# Fitting a minibinder to a PhzF family protein

The surface this binder covers, on a phenazine biosynthesis protein of the PhzF family, is mostly loops, with hydrophobic side chains set among acidic ones. The binder meets it with two helices and the loop between them.

Target sequence: METRRALLVDAFAAEPLAGNAAGILLDAEGLSDDQMAAVAAELGASETAFRTDGDGATDAGEESDDGEAVDDRLRYFSPSTEVDLCGHATVATYGALFAEGAIDGGERTLRTNVGELTVSVDDDGTVWMRQQAPSVEVVEVDAGRLGAALGIDPAALRDVGADLPVAVASTGLPFLVVPVNFLERLGEADPDDEAIERLSEEFDAAGVYAFTFDTLEGDSTLHGRAFVPSLGISEDPVTGTASGAVGGYLRHVDAFDGDEPDGLRFEQGHFLDRPGHVRVRVEADGVRVGGRTSVALDGEIRIPDDDEDEIIEA

Starting binder: MAPDIAELLIELQQEIIEMLEEYKLYLDKFFKEHPEYRNPELIRNRYKNIFKQLIIRMRRRLRKRGIKV

Co-folded model of the target and the binder:
Amino acid sequence: METRRALLVDAFAAEPLAGNAAGILLDAEGLSDDQMAAVAAELGASETAFRTDGDGATDAGEESDDGEAVDDRLRYFSPSTEVDLCGHATVATYGALFAEGAIDGGERTLRTNVGELTVSVDDDGTVWMRQQAPSVEVVEVDAGRLGAALGIDPAALRDVGADLPVAVASTGLPFLVVPVNFLERLGEADPDDEAIERLSEEFDAAGVYAFTFDTLEGDSTLHGRAFVPSLGISEDPVTGTASGAVGGYLRHVDAFDGDEPDGLRFEQGHFLDRPGHVRVRVEADGVRVGGRTSVALDGEIRIPDDDEDEIIEA
Amino acid sequence: MAPDIAELLIELQQEIIEMLEEYKLYLDKFFKEHPEYRNPELIRNRYKNIFKQLIIRMRRRLRKRGIKV
């Protein structure tokens, strides 16, 4: 029987019990795959991140980095399986480390199942991750069909703001991006998961990101909702990858008529009672996505020993 | 550049009026359902954002008809 510190950390939220929750084990050295999977299933967050020493040795990867040592290794598990990368769990991990003073602001490197990544932390605790350069393809989708899938009146998809098109946008995970005229209409959305799955499959997208410029807060750029039943949940409270893709979308369609703000700030999660904010910066060679974090739970989890070690000498 | 600019401006004015009337209706409904967000600062912010987007839309329509703005 082992005991490990375990946290629940809310990514993209400055207050606890908001944003996108992740399970975090800041010290997972020596845990087996079966133990990590069991911990993730018990915690029940969408993903749990397990941090170990990222020393320059490349035990898990075939690539070697002859430069600097890697600061950390992160592995990610959903309640049911290991996943190769999770942005909000990564943000949550470094936000928690910064909050307790274990790291200073600045850059850190980590090794993941998809390779080495860089994370930067601002002096105010905002954690930034870089995403790939965005791709955007404007598409045509019948307004009646979109309205039925989202559970809103098709009139909500017309005659609002910048008069922007529907598009598929991606920084690695594609989303069907759908402008909506008013916040009230976006709040009324009651998606039909099967219809959302069919749209997602037709457009090779992970889901639908519906948004409006009719925001709650004056310093916000837009308010979005991400419907991702193809990924196993009907709606994600705050979605960093969708936000990065939408940042690319806004640039591609010139949503601000040449007057794009220096940085973008997206509201998400309020209609799930998990309000969050994602900061987005579209750069020449990629997109950066950032968020604040808040520790909601800091405790200990008891972990049974591996079944392989069940038999002990008398 | 041939189109009657005066007729286009009247059409845009009508669209602005219709949009603002529709928006007021939705805003009233929203605050019935979400009274926790009803305050003057938030109301001003919502109108500010809509007007910003409206100006962008109007400029695009004028440019589409060859009018430089």

All structures and binding outcomes here are computed, and none comes from an experiment. The binder has 69 residues, so every three-digit position belongs to the target. Each trial makes its swaps in the best design so far, called the parent.

## L42V+R63K

On helix 2, L42 grazes the target's L216 and E217, while R63 forms a salt bridge with D257. What happens when both are shortened?

Predicted affinity hardly moves, and the parent stays. V42 still brushes L216, and K63 finds no lasting partner, suggesting that the bridge is dispensable in this setting.

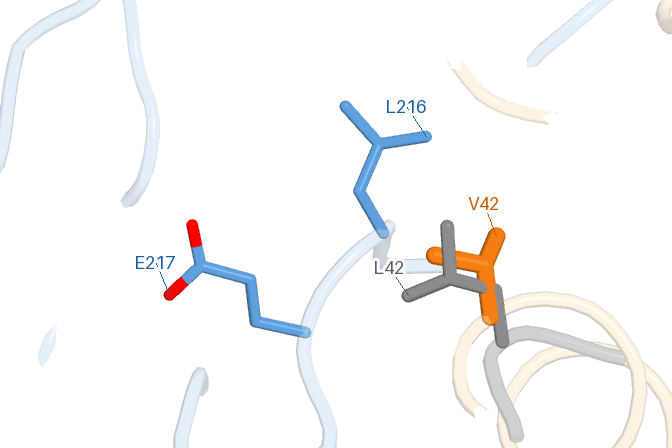
L42V near L216 and E217, with the old side chain gray, the new one orange and target residues blue. Dashes in these pictures mark polar contacts in a single prediction; the discussion ignores those that don't recur across predictions.

## M19R+Q53M

M19 on helix 1 skims D159 and F182, and Q53 on helix 2 rests against F213. How do arginine at 19 and methionine at 53 compare?

Predicted affinity rises, and both swaps carry forward. R19 only brushes V160 and F182, but M53 reaches F256 as well as F213, and R57 gains a salt bridge with D163. Flexible, nonpolar methionine plausibly suits those aromatic rings, though the credit cannot be assigned to either swap.

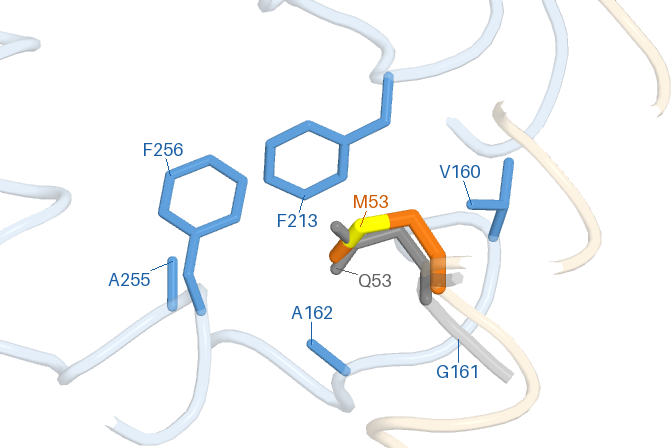
Q53M among target residues including G161, F213 and F256.

## Y23F+R46I

Y23 on helix 1 lies against F182 and hydrogen-bonds to D214. R46 on helix 2 touches L183 and forms a salt bridge with that same aspartate. What if both become nonpolar?

Predicted affinity falls steeply, and the parent is kept. The binder cannot be placed reliably, so its new contacts are unknown. Taking both polar partners from D214 is a possible cause.

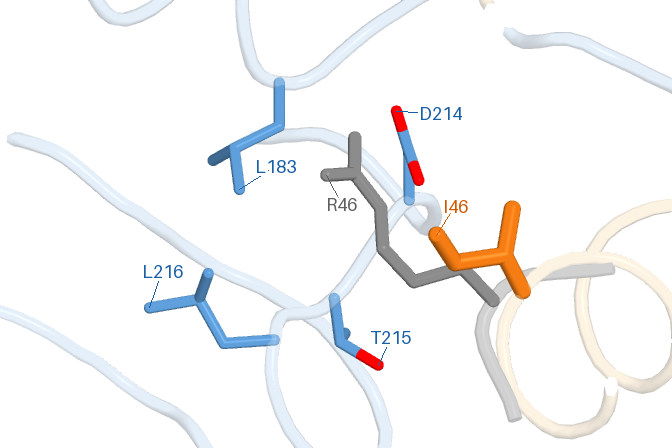
R46I with the target's L183, D214, T215 and L216.

## R19H+M53L

R19 lightly contacts V160 and F182, while M53 sits against F213 and F256. Do histidine and leucine change the picture?

Predicted affinity holds level, so neither is adopted. H19 stays peripheral, and L53 lies against V160, G161 and F213. New contacts elsewhere, such as L54 with V160, may offset losses such as I56 with F256 and D257.

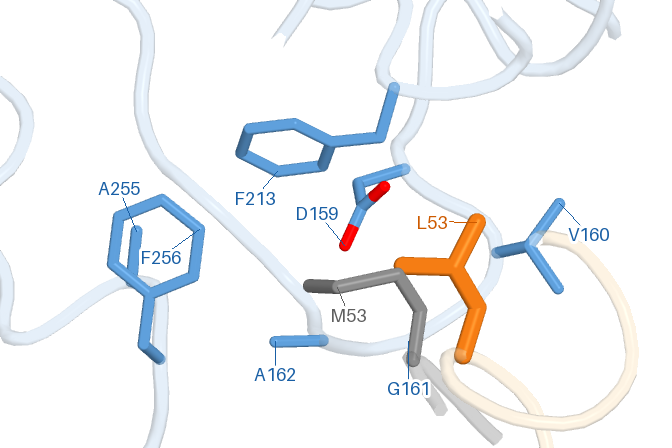
M53L among target residues including V160, G161, F213 and F256.

## R60K

R60 on helix 2 hydrogen-bonds to the backbone of D254. How does lysine fare there?

There is little change in predicted affinity, and the parent remains. K60 keeps the bond and leans on D257, so either positive side chain seems able to serve as the donor.

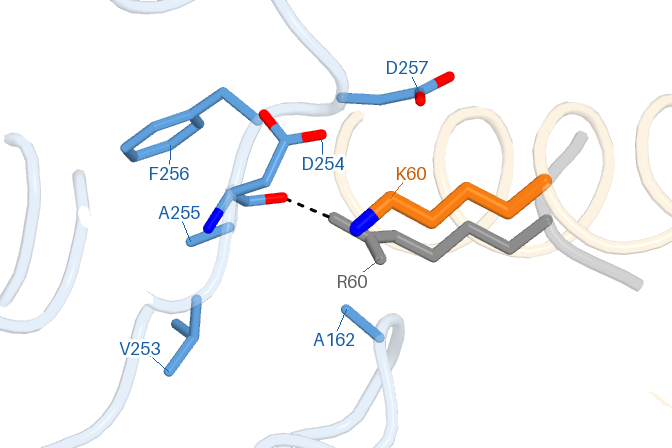
R60K beside the target's A162 and V253 through D257.

## Y26H

Y26 on helix 1 lies across F182 and R185, hydrogen-bonding to the latter. What does the smaller ring of histidine do?

Predicted affinity rises sharply, making this the new parent. H26 retains the packing and hydrogen-bonds to E184. Elsewhere H34 meets F271, Y37 meets H270 and M53 meets G161. A compact polar ring may let the whole binder settle closer.

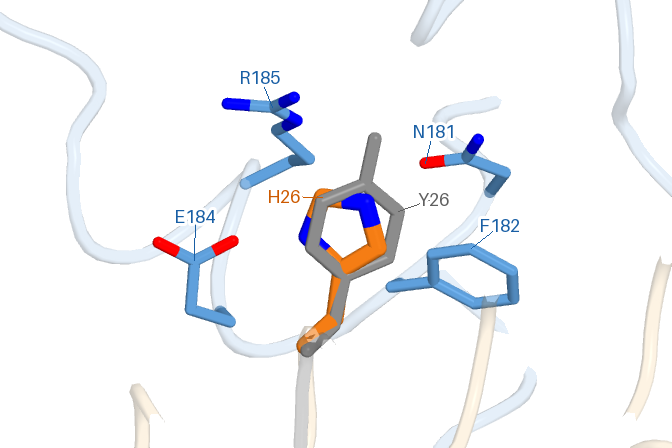
Y26H with the target's N181, F182, E184 and R185.

## E22D+E33K

Two glutamates on helix 1 face like charges: E22 rests on F182 near D159, and E33 sits near E184 and E188. What follows from shortening the first and reversing the charge of the second?

The pair raises predicted affinity and joins the parent. D22 only grazes F182 and R185, while K33 forms a salt bridge with E188. Relief of repulsion is a likely reason, and either swap could contribute.

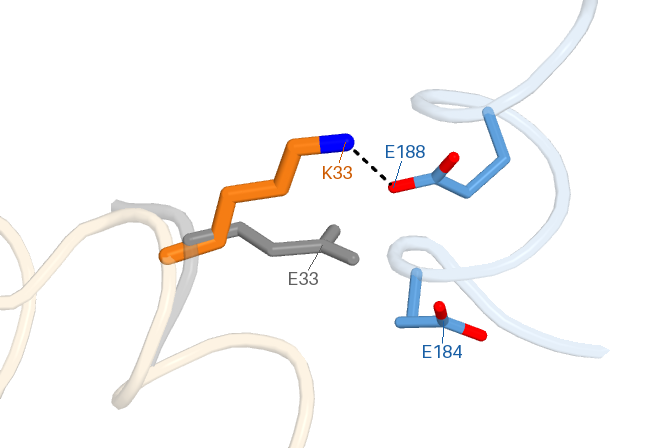
E33K facing the target's E184 and E188.

## R63K

R63 still pairs with D257. What does lysine do on its own in this parent?

Predicted affinity falls, so arginine stays. K63 keeps the salt bridge, and R59 even gains one with D259, leaving the drop unexplained by the contacts. The same swap is neutral alongside L42V in the starting design, so its effect appears to depend on context.

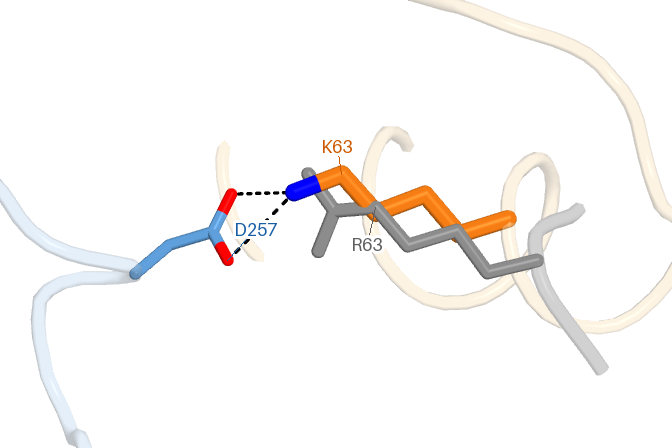
R63K next to the target's D257.

## R46I+N49S

R46 lies along L183 and T215 and pairs with D214. A helical turn away, N49 hydrogen-bonds to T215. How do isoleucine and serine do in their places?

The result is a large fall in predicted affinity, and both are discarded. I46 scarcely reaches T215, S49 bonds to the backbone of F213, and Y23 lets go of D214. Stranding that aspartate probably contributes, though this trial cannot separate the swaps.

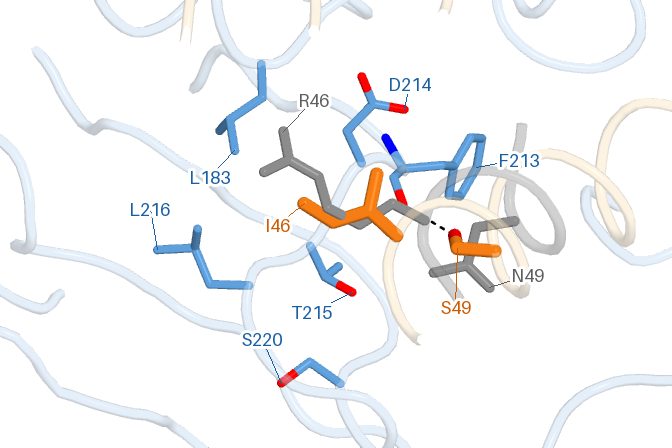
R46I+N49S near the target's L183, F213 through L216, and S220.

## R46I+R63K

R46 forms a salt bridge with D214, and R63 another with D257. What if both arginines are replaced together?

Predicted affinity falls a long way, leaving the parent in place. K63 holds D257, but I46 merely brushes T215, and the bridges from K29 to E184 and K33 to E188 disappear. The disturbance seems to spread to helix 1.

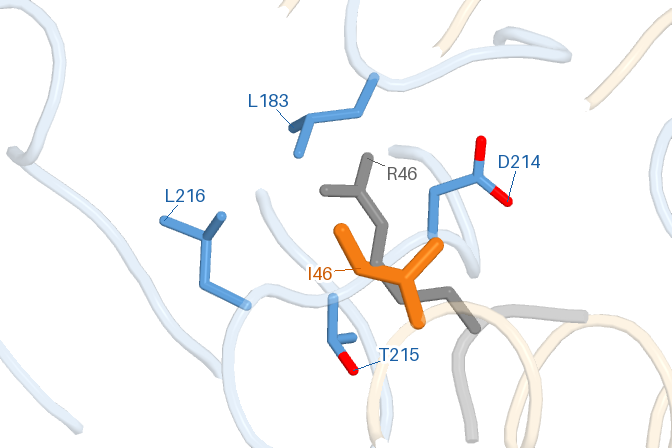
R46I beside target residues L183 and D214 through L216.

## N49S+R57Y

N49 bonds to T215, and farther along helix 2, R57 rests on A162 and D163. What comes of pairing serine at 49 with tyrosine at 57?

Predicted affinity falls, and the pair is set aside. S49 only skims F213 and T215, while Y57 lies on G161. R60 loses its bond to the V253 backbone, and R61 its bridge to D163. These lost polar links may explain the cost.

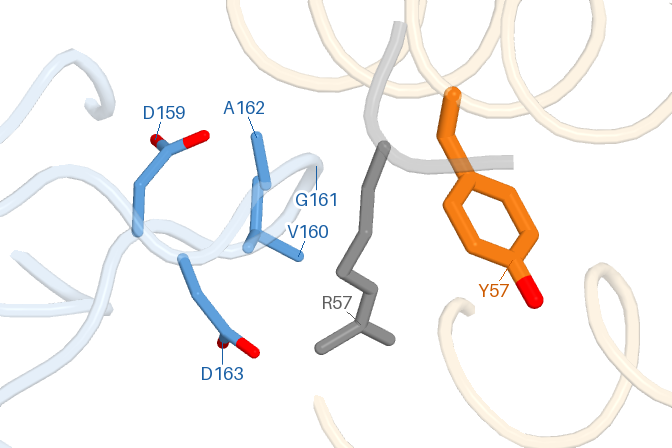
R57Y along the target loop from D159 to D163.

## L42T+I50N

On helix 2, L42 grazes L216 through G218, and I50 sits against F182 and D214. How does the interface respond when both turn polar?

It responds with a fall in predicted affinity, so the parent stands. T42 rests on L216 and N50 hydrogen-bonds to D214, but position 50 no longer covers F182, and K33 loses E188. The new bond may not repay the loss of nonpolar contact.

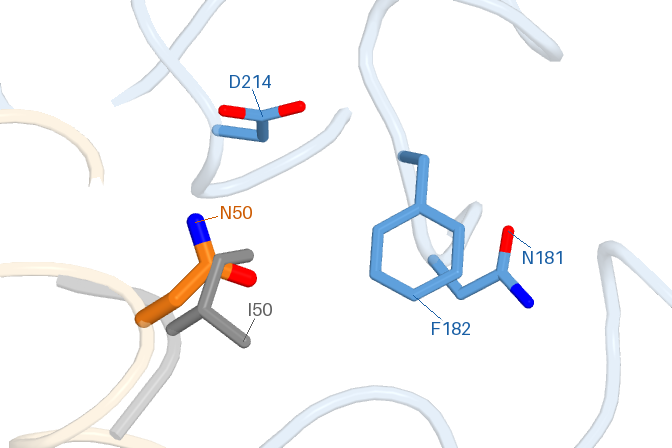
I50N with the target's N181, F182 and D214.

## R19Y+Y23Q

R19 now leans on D159, while Y23 covers F182 and bonds to D214. What if 19 gains a tyrosine and 23 trades its own for glutamine?

Predicted affinity falls heavily, and neither swap is kept. Y19 contacts D159 and F182, and Q23 touches F182 but misses D214. Tyrosine's reach at 23 probably matters, although that position is not changed alone.

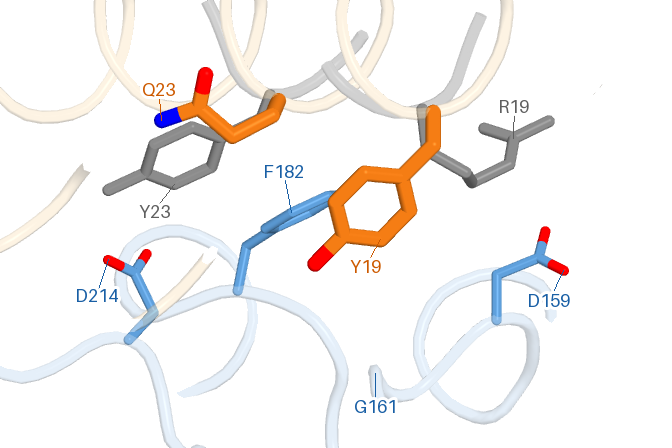
R19Y+Y23Q near the target's D159, G161, F182 and D214.

## N49S+R63K

N49 bonds to T215 and R63 pairs with D257. What do two chemically conservative swaps add up to?

They bring a steep fall in predicted affinity, and the parent is retained. Both new residues keep those interactions, and only the bridge from R61 to D163 is lost. The contacts do little to explain so large a change.

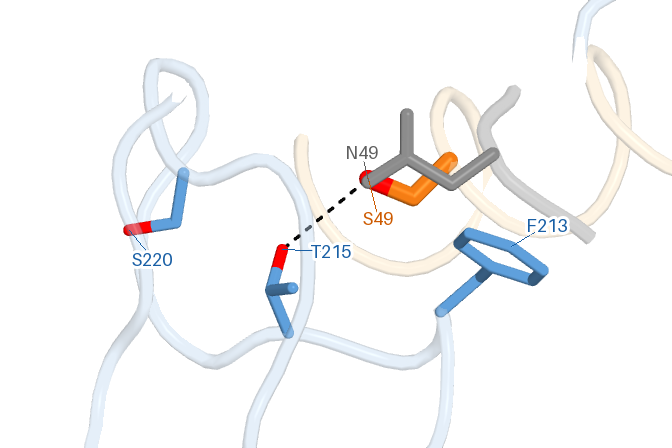
N49S beside the target's F213, T215 and S220.

## R57Y

R57 lies against A162 and D163. How does tyrosine fare with N49 left intact?

Predicted affinity is essentially unchanged, and R57 stays. Y57 rests on G161, and R60 loses its backbone bonds to A162 and V253 with no evident net cost. This points to N49S, alone or in combination, as the liability in N49S+R57Y.

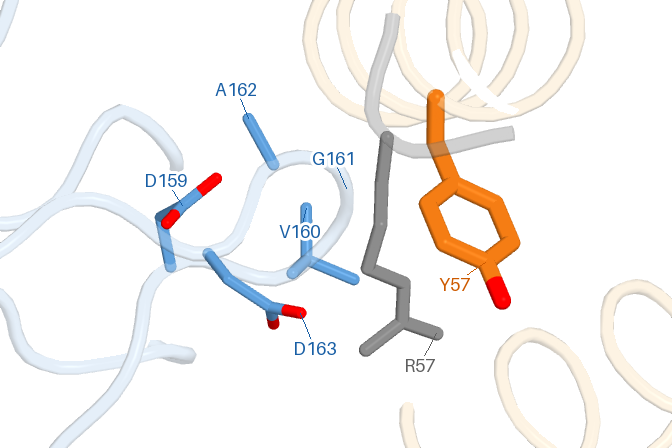
R57Y with target residues D159 through D163.

## R46I

R46 touches L183 and T215 and bridges to D214. What does isoleucine do with no accompanying swap?

Predicted affinity falls, though less than in the pairs containing R46I, and the parent stays. I46 hardly reaches T215, Y23 loses D214, and K29 loses its bridge to E184. Arginine seems to supply both a complementary charge and support for neighbouring contacts. The comparison also suggests that Y23F, N49S and R63K each add a cost in those pairs, although Y23F+R46I has an earlier parent.

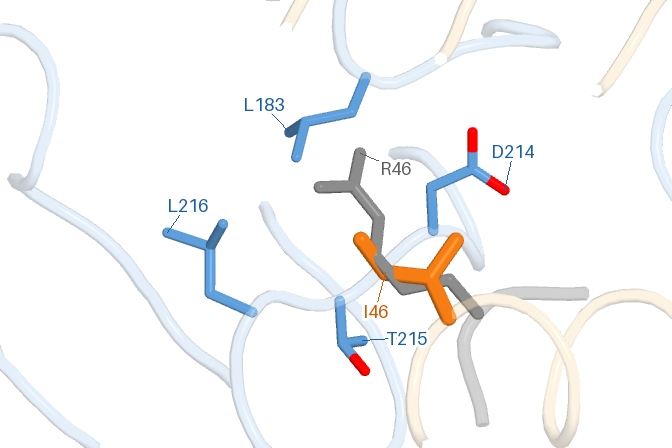
R46I against the target's L183, D214, T215 and L216.

## What this target wants from a binder

The best design carries M19R+E22D+Y26H+E33K+Q53M. Its predicted affinity is far above that of the start, and its interface is modelled with confidence.

Final binder: MAPDIAELLIELQQEIIERLEDYKLHLDKFFKKHPEYRNPELIRNRYKNIFKMLIIRMRRRLRKRGIKV

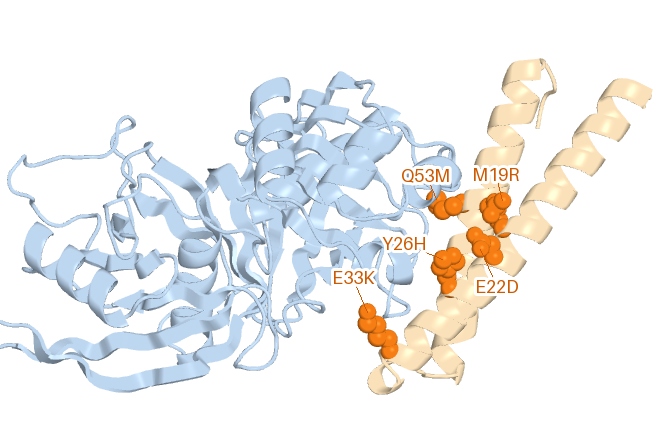
The final complex, with the target pale blue, the binder pale orange and side chains that differ from the start as orange spheres.

The predictions favor polar partners for the target's D214 and T215: arginine at 46, most directly, and probably tyrosine at 23 and asparagine at 49. Histidine at 26, against F182, E184 and R185, gives the clearest gain from a single swap. Nonpolar side chains cover the target's aromatic rings, with I50 on F182, M53 on F213 and F256, and the unvaried F30 on F271.

Around the acidic rim, the predictions favor positive charge, as in the design with K33 near E188, and they prefer arginine to lysine at 63 in the final setting. Positions 19, 53, 57 and 60 tolerate some variation. They argue against placing acids beside the target's acids, stripping D214 of its partners, shortening N49, or making 42 and 50 polar together.